The target is demethylmenaquinone methyltransferase / 2-methoxy-6-polyprenyl-1,4-benzoquinol methylase from Bacillota, or possibly one domain of it. The site comprised a helix, a neighboring strand and the loop that follows, and the binder was a 122-residue nanobody. All structures and outcomes below were computed, not measured.

Target sequence: MAELLMKNIKAIACDRLAVQSMDHMNNGAGCHHPARVLNGCEGKSDWDTGLNDSGDTWKEKVAAFFDHMAPGWDVRLVTNDAKINLILDSAGVKEHTVVLDVACGTGVLFPFFLERNAAHVIGVDISPQMALIAAQKHLDPRIEVICGDIETIPVRRLCDCCVIYNAFPHFEDPQRLIARLLQWLKPEGRLTIAHSMSLEALRRHHAGHARHISREMLSADEMAEMLAPWFTVDTKISDDEKYIVSGGRSTR

Starting nanobody: QVQLQESGGGLVQAGGSLRLSCAASGTIYRINSSGWYRQAPGKERELVAGINAFGGTYYADSVKGRFTISRDNAKNTVYLQMNSLKPEDTAVYYCAVSVSLNRLYPGDYEYWGQGTQVTVSS

The two are predicted to dock like this:
């Protein structure tokens, strides 16, 4: 009963999270750890042992997790067009835009970028299986898919807009990620961090079975404060349905 | 770091065959787009063959029907089988790998080997 229930919860969570947060792009960074914390006084989990004992990095764990989830991902994927279009309005995606889609997954945003007549789309995902699906599904010559670590791959081209959609908690070191994305962005480029669910729902989701590859998500105010040294944040939305923080590069 | 090592070059008479190999090491994924370039003395480097993550291939007109690109993902190795070689095929041959999965263009390659000489005598 418990095993069948957990299997059903996992399948439902993956399908529902594929609708809302299966756009989780496989990205992470550096070391992570507290298997001792998870197993010690808390006594709440014994399932996080083999990967830590093997010396797997945070990024290796993220890539492996989403490689495992990639088959069937799109079968249950449901998009909310109104939310996505609001996010892309905030990101400034329009005709002639060069877009960087960080942790693009299977490319859920690509059709929306193309409908807006983006000039070029660069999707990056650390999961080989997610990236292969994205490249296979999206044949438009404006779309380029890279399988790799956004923190280390060469900058192909400076971008007008960088979008991180349903993926930010999977990055171990947000400051390091932001510093890297500044190298990808044009001097007046824009960074948008967004999720298709509320902050409360997102924190609850990432406290569950994906917690070994997720950080707790920042409030919109905390995120804006983190971005402030390099961005002028002009969009902060965090309500019961969505989360959007967006800003243009500061010249200050 | 990605490192590429070519092998299999050498001297061959016109009409002969050679098989070039490019072994990749480092942090590249073996599903990346790969290609072979060549550069003859006094000429620009040209893409002669390419292969993408899905097995799609490109061949320059000058080598179609004579050269075949392939890969062995288990060995992380890309091959160029060169048949019916002509003196005009004499060049240094370079293996190149892109971070891209799906694009094959000159200039889309980030990682390059040191090159291997192919000389085709009359």

Residues are numbered sequentially along each chain, not by an antibody scheme. In the starting model, the binder's CDR1 and CDR2 loops lay against the target helix spanning P128 to Q136. CDR3 ran along the target strand, I143 to C147, and reached P154 and R156 in the loop beyond.

## Step 1: L101Y

Binder L101, in CDR3, rested against target A131, A135 and C147, and its backbone hydrogen-bonded to that of V145. Mutation to tyrosine ranked worse than the start, which remained the working design. The variant could not be placed reliably, perhaps because the ring was too bulky for the space between helix and strand.

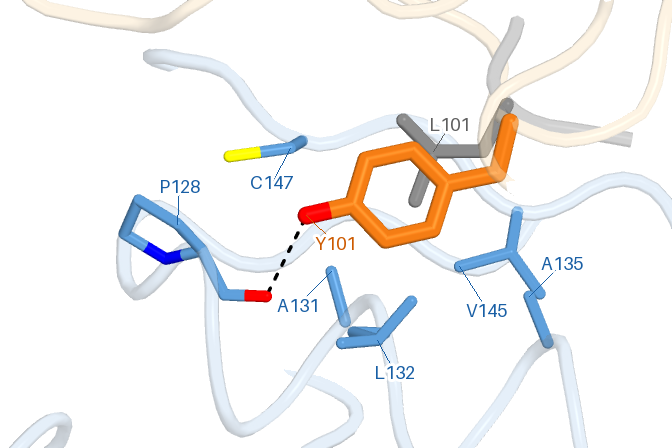
L101Y near target A131, A135, V145 and C147, with the old side chain gray, the new one orange and target residues blue. Each close-up shows one of several predicted models, with close polar atoms joined by dashes; only those that persist from model to model count as bonds in the text.

## Step 2: N102H

The next binder residue, N102, hydrogen-bonded to the target backbone at I143 and V145. Histidine was disfavored by the calculation and set aside. No dependable pose emerged, and a plausible reason is that a ring could not reproduce the amide's bonding geometry.

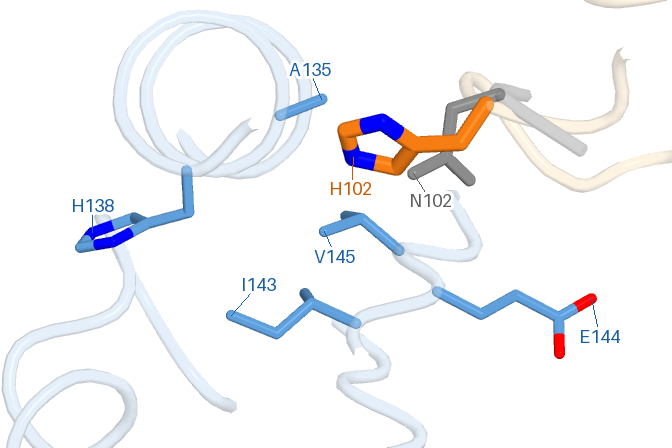
N102H beside target H138, I143, E144 and V145.

## Step 3: I31L

In CDR1, I31 touched target L132. Its isomer leucine came out ahead in the prediction, and I31L entered the working design. The partner was still L132, so the contacts alone did not explain the gain, although moving the branch away from the backbone may have eased the fit.

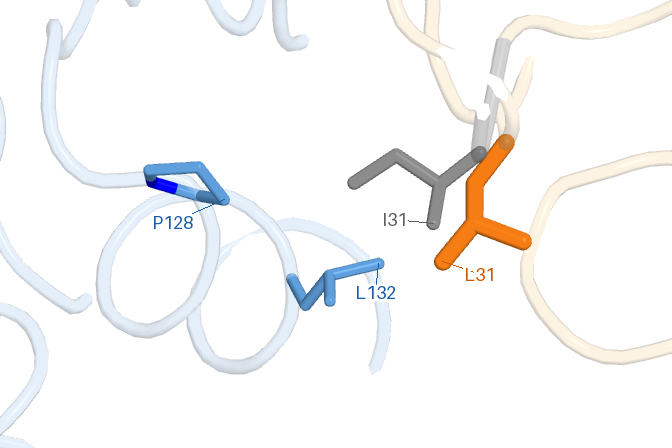
I31L with target P128 and L132.

## Step 4: F54Y

F54, in CDR2, lay across target L132, A135 and Q136. Adding a hydroxyl left the ranking essentially unchanged, and phenylalanine stayed. Tyrosine met L139 in place of L132, while binder L101 also lost a contact with target L132. These changes may have offset one another.

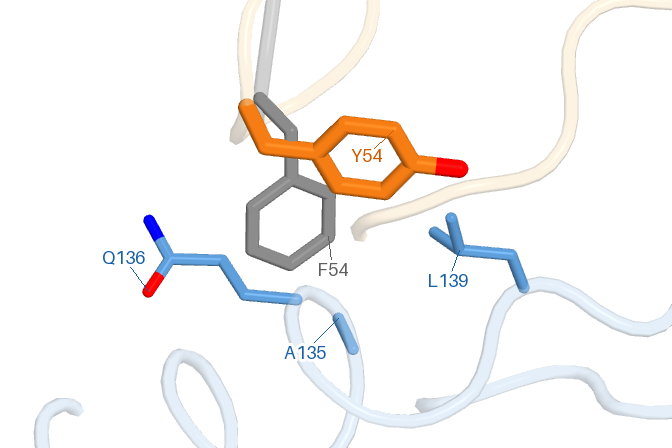
F54Y with target A135, Q136 and L139, the old binder superimposed on the new pose.

## Step 5: N102M

In the working design, N102 touched target A135 as well as bonding to the backbone of I143 and V145. Methionine ranked far worse and was discarded. Its complex had no trustworthy geometry, but a longer, nonpolar side chain cannot donate hydrogen bonds, which probably contributed.

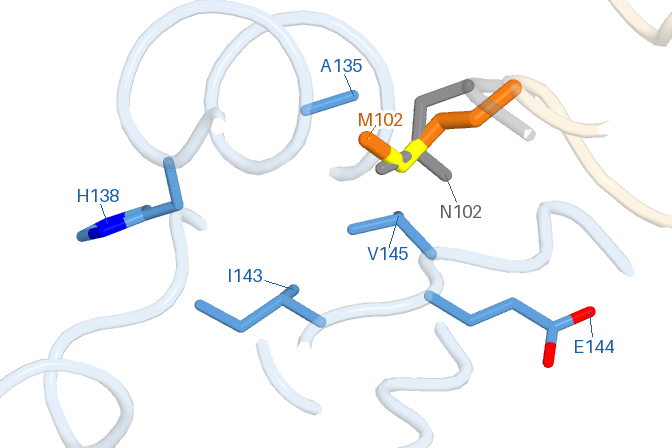
N102M near target A135, I143 and V145.

## Step 6: L101F

Phenylalanine replaced L101, whose side chain now sat among target A131, L132 and C147. The calculation strongly disfavored the mutation, so leucine remained. As with tyrosine, no convincing placement was found, suggesting that the difficulty lay in the aromatic ring and not in tyrosine's hydroxyl.

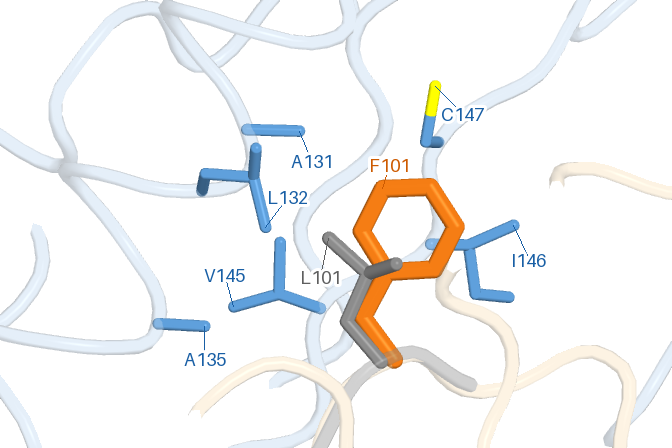
L101F superimposed on the earlier pose, with target A131, L132, A135, V145 and C147.

## Step 7: N102V

Valine took the place of N102, the amide bonded to target I143 and V145. It came out far behind and was dropped. The pose was again uncertain. Since compact valine fared poorly just as long methionine had, lost hydrogen bonding seemed a likelier cause than size alone.

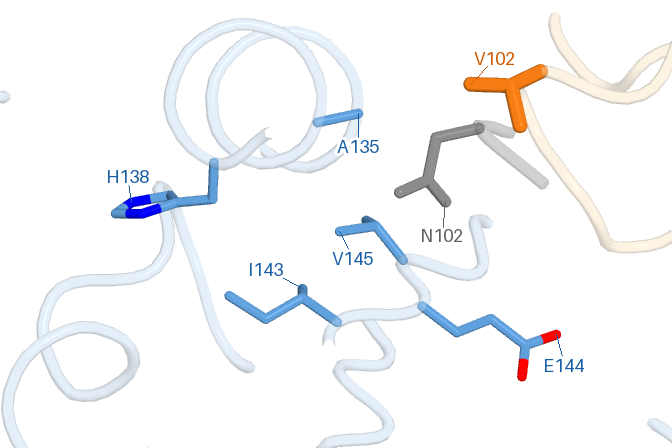
N102V alongside target A135, I143, E144 and V145.

## Step 8: Y111R

Y111, in CDR3, only grazed target P154. With arginine there the design ranked worse, and tyrosine was retained. Arginine made no lasting contact with the target, so the interface offered little explanation. The tyrosine may have helped support the shape of CDR3.

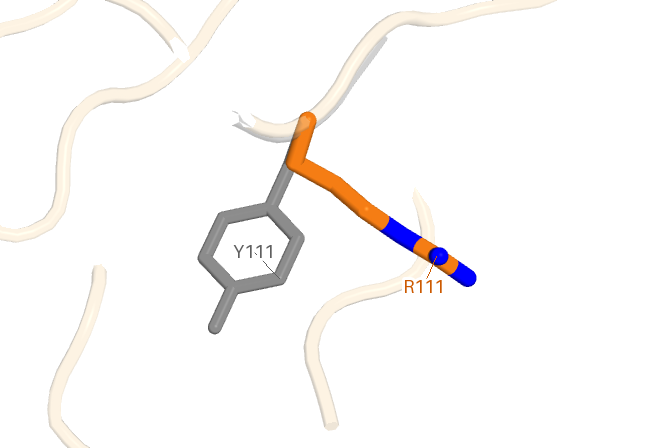
Y111R with the old binder superimposed on the new pose and no target residue near enough to draw.

## Step 9: F54L

Leucine replaced the F54 ring that covered target L132, A135 and Q136. This mutation was favored by the calculation and joined I31L in the working design. L54 kept A135 and Q136 but let go of L132. A smaller aliphatic group may have fitted this helix surface more comfortably than either aromatic residue.

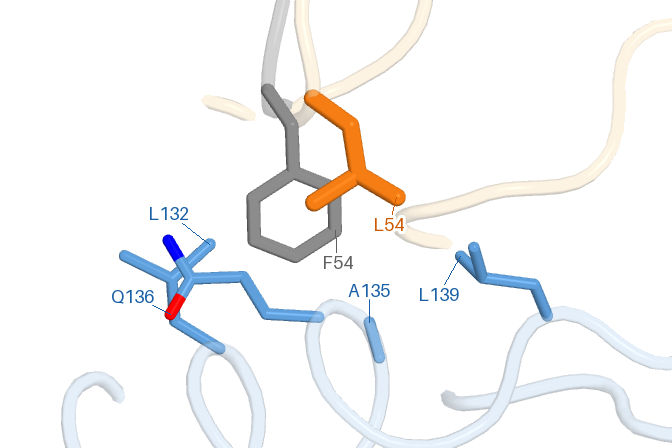
F54L against target L132, A135, Q136 and L139.

## Step 10: N102Q

Glutamine lengthened N102 by one methylene while preserving the amide that bonded to target I143 and V145. The variant ranked worse and was not kept. Q102 touched A135 and V145 and bonded to the V145 backbone, but no longer to I143. The pose also moved, separating binder V99 from target P154 and breaking the polar links from binder D108 to target R156. Reach apparently mattered as well as chemistry.

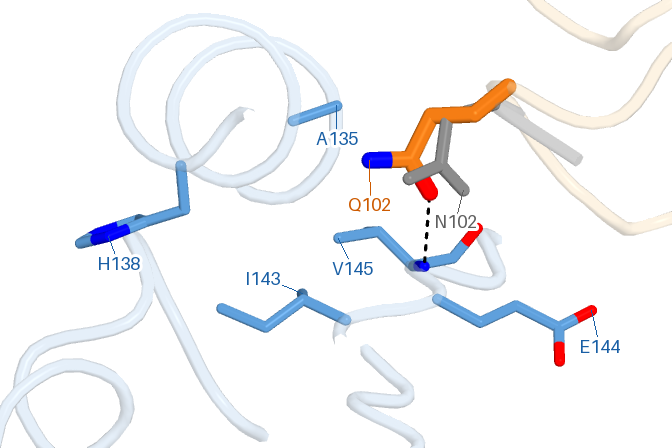
N102Q with target A135, I143 and V145.

## Step 11: D108S

D108, in CDR3, lay against target R156, forming a salt bridge and a backbone hydrogen bond with it. Serine came out behind in the prediction, so aspartate stayed. S108 merely brushed R156, and binder R103 lost its packing against target E144. Loosening the hold on R156 was the likely cost.

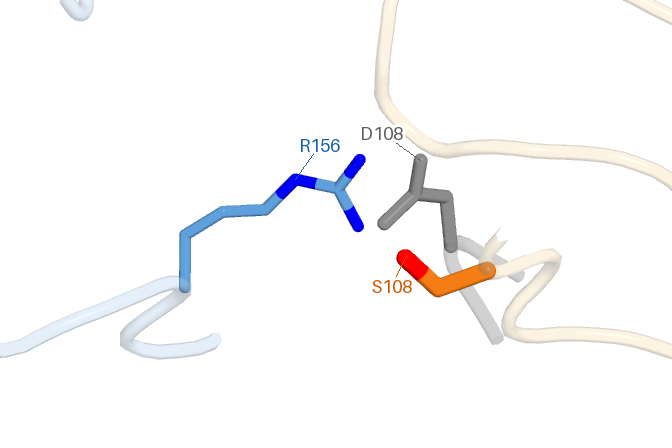
D108S beside target R156.

## Step 12: D108Q

The same aspartate, paired with target R156, was next changed to glutamine. The two designs ranked about equally, and D108 remained. Q108 lacked the salt bridge but kept the packing and backbone hydrogen bond, and added a bond to the R156 backbone. The pose shifted, rearranging CDR1 contacts and removing the packing of binder L101 and R103 against target C147 and E144, respectively. Taken with serine, this suggested that close contact with R156 mattered more here than charge.

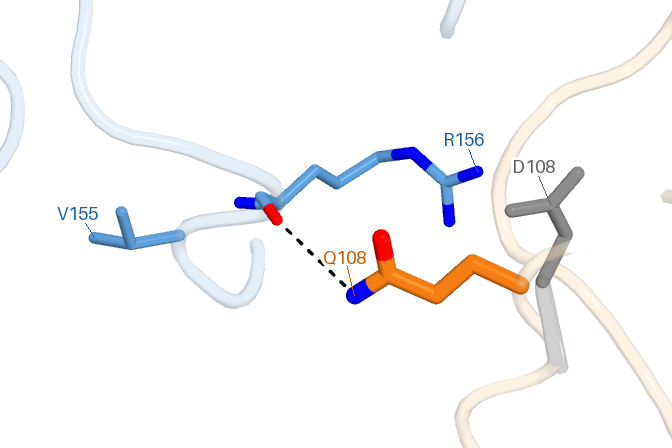
D108Q with target V155 and R156.

## Step 13: S100D

Binder S100 sat against target E144. Aspartate was heavily disfavored, leaving the working design as it was. The prediction settled on no reliable pose. Repulsion between neighboring carboxylates was a reasonable explanation, though the added bulk could also have interfered.

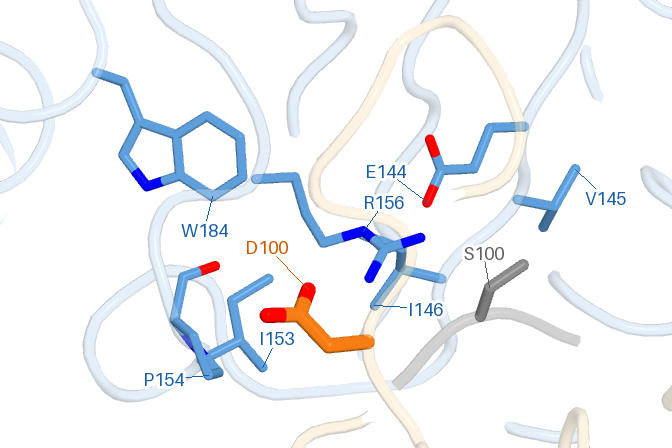
S100D superimposed on the earlier pose, near target E144, I146 and R156.

## Step 14: N32S

N32, in CDR1, had no consistent contact with the target. Serine ranked better and was carried forward with I31L and F54L. S32 had no steady partner either, but the pose changed. Binder L31 gained target P128 and C147, and binder L101 gained packing against target V145. Meanwhile binder Y29 and L101 left target C147, and binder R103 stopped packing against target E144. The benefit was probably indirect, arising from how CDR1 settled.

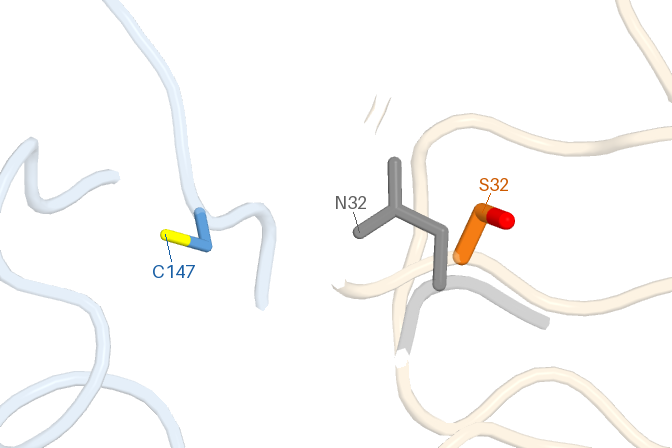
N32S with target C147.

## Step 15: R103Y

Binder R103 formed a salt bridge with target E144 but also lay near the positive charge of target R156. Tyrosine came out level and was not adopted. It rested against E144, while binder S100 gained contact with target R156 and binder N102 with target E144. New packing and relief from repulsion may have balanced the lost salt bridge.

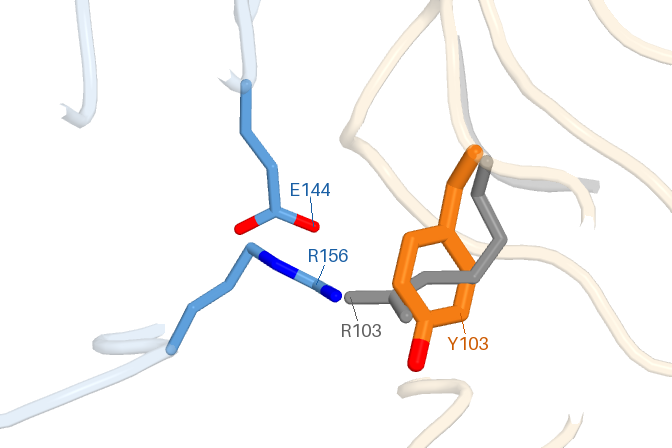
R103Y with target E144 and R156, the old binder superimposed on the new pose.

## Step 16: L31F

L31 now spanned target P128, L132 and C147. Enlarging it to phenylalanine ranked worse, so leucine was kept. The ring reached the same residues, leaving the cause unclear, but a flat, rigid group may have matched the patch less well.

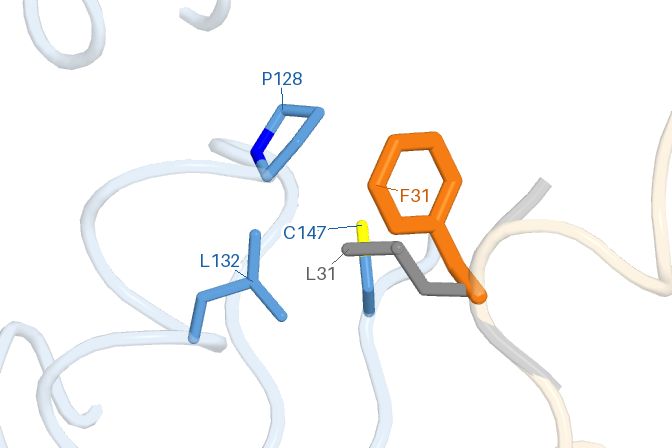
L31F among target P128, L132 and C147.

## Step 17: L31S

Serine replaced L31 on the same target patch of P128, L132 and C147. It fell far behind in the prediction and was rejected. S31 touched only C147, which binder L101 also regained. The small polar side chain presumably left too much nonpolar surface uncovered.

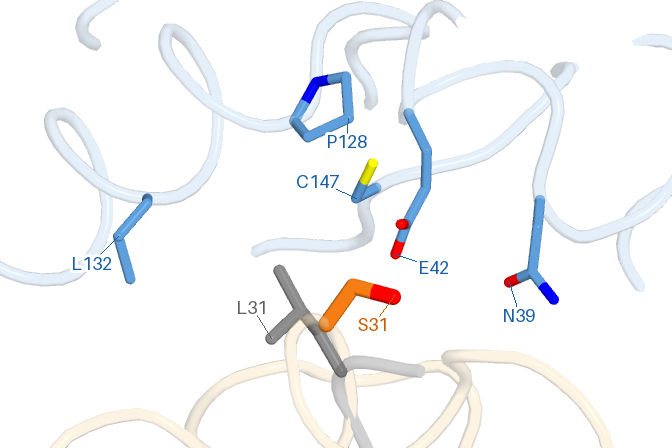
L31S with target N39, E42, P128, L132 and C147.

## The resulting design

The best design was I31L+N32S+F54L, which ranked far better than the start and had a confidently predicted interface.

Final nanobody: QVQLQESGGGLVQAGGSLRLSCAASGTIYRLSSSGWYRQAPGKERELVAGINALGGTYYADSVKGRFTISRDNAKNTVYLQMNSLKPEDTAVYYCAVSVSLNRLYPGDYEYWGQGTQVTVSS

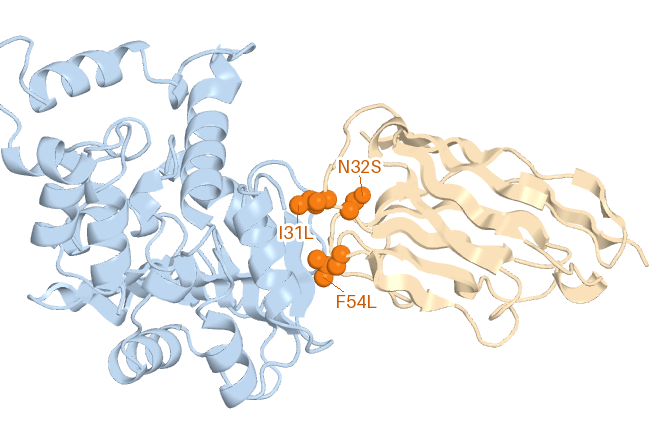
The final complex, with the target pale blue, the binder pale orange and the mutated side chains as orange spheres.

Along the target helix, the predictions favored medium-sized aliphatic side chains. Leucine was preferred at binder position 31, against target P128, L132 and nearby C147; at 54, against A135 and Q136; and at 101, between A131, A135 and V145. Aromatic residues ranked below leucine at each, and serine at 31 ranked far below.

Along the target strand, the predictions favored precise hydrogen bonding, with the binder backbone at 101 paired to target V145 and asparagine at 102 reaching the backbone of I143 and V145. Nonpolar, ring-shaped and longer replacements for that asparagine were all disfavored. Beside target E144, serine at binder position 100 was much preferred to aspartate, whereas 103 accepted arginine or tyrosine.

At the target loop, binder V99 and E110 covered P154 and R156, with E110 supplying a salt bridge and S98 a hydrogen bond to R156, although these binder positions were never varied. The predictions favored aspartate or glutamine over serine at binder position 108. They also favored serine at 32 and tyrosine at 111, so residues that scarcely met the target still influenced the computed binding.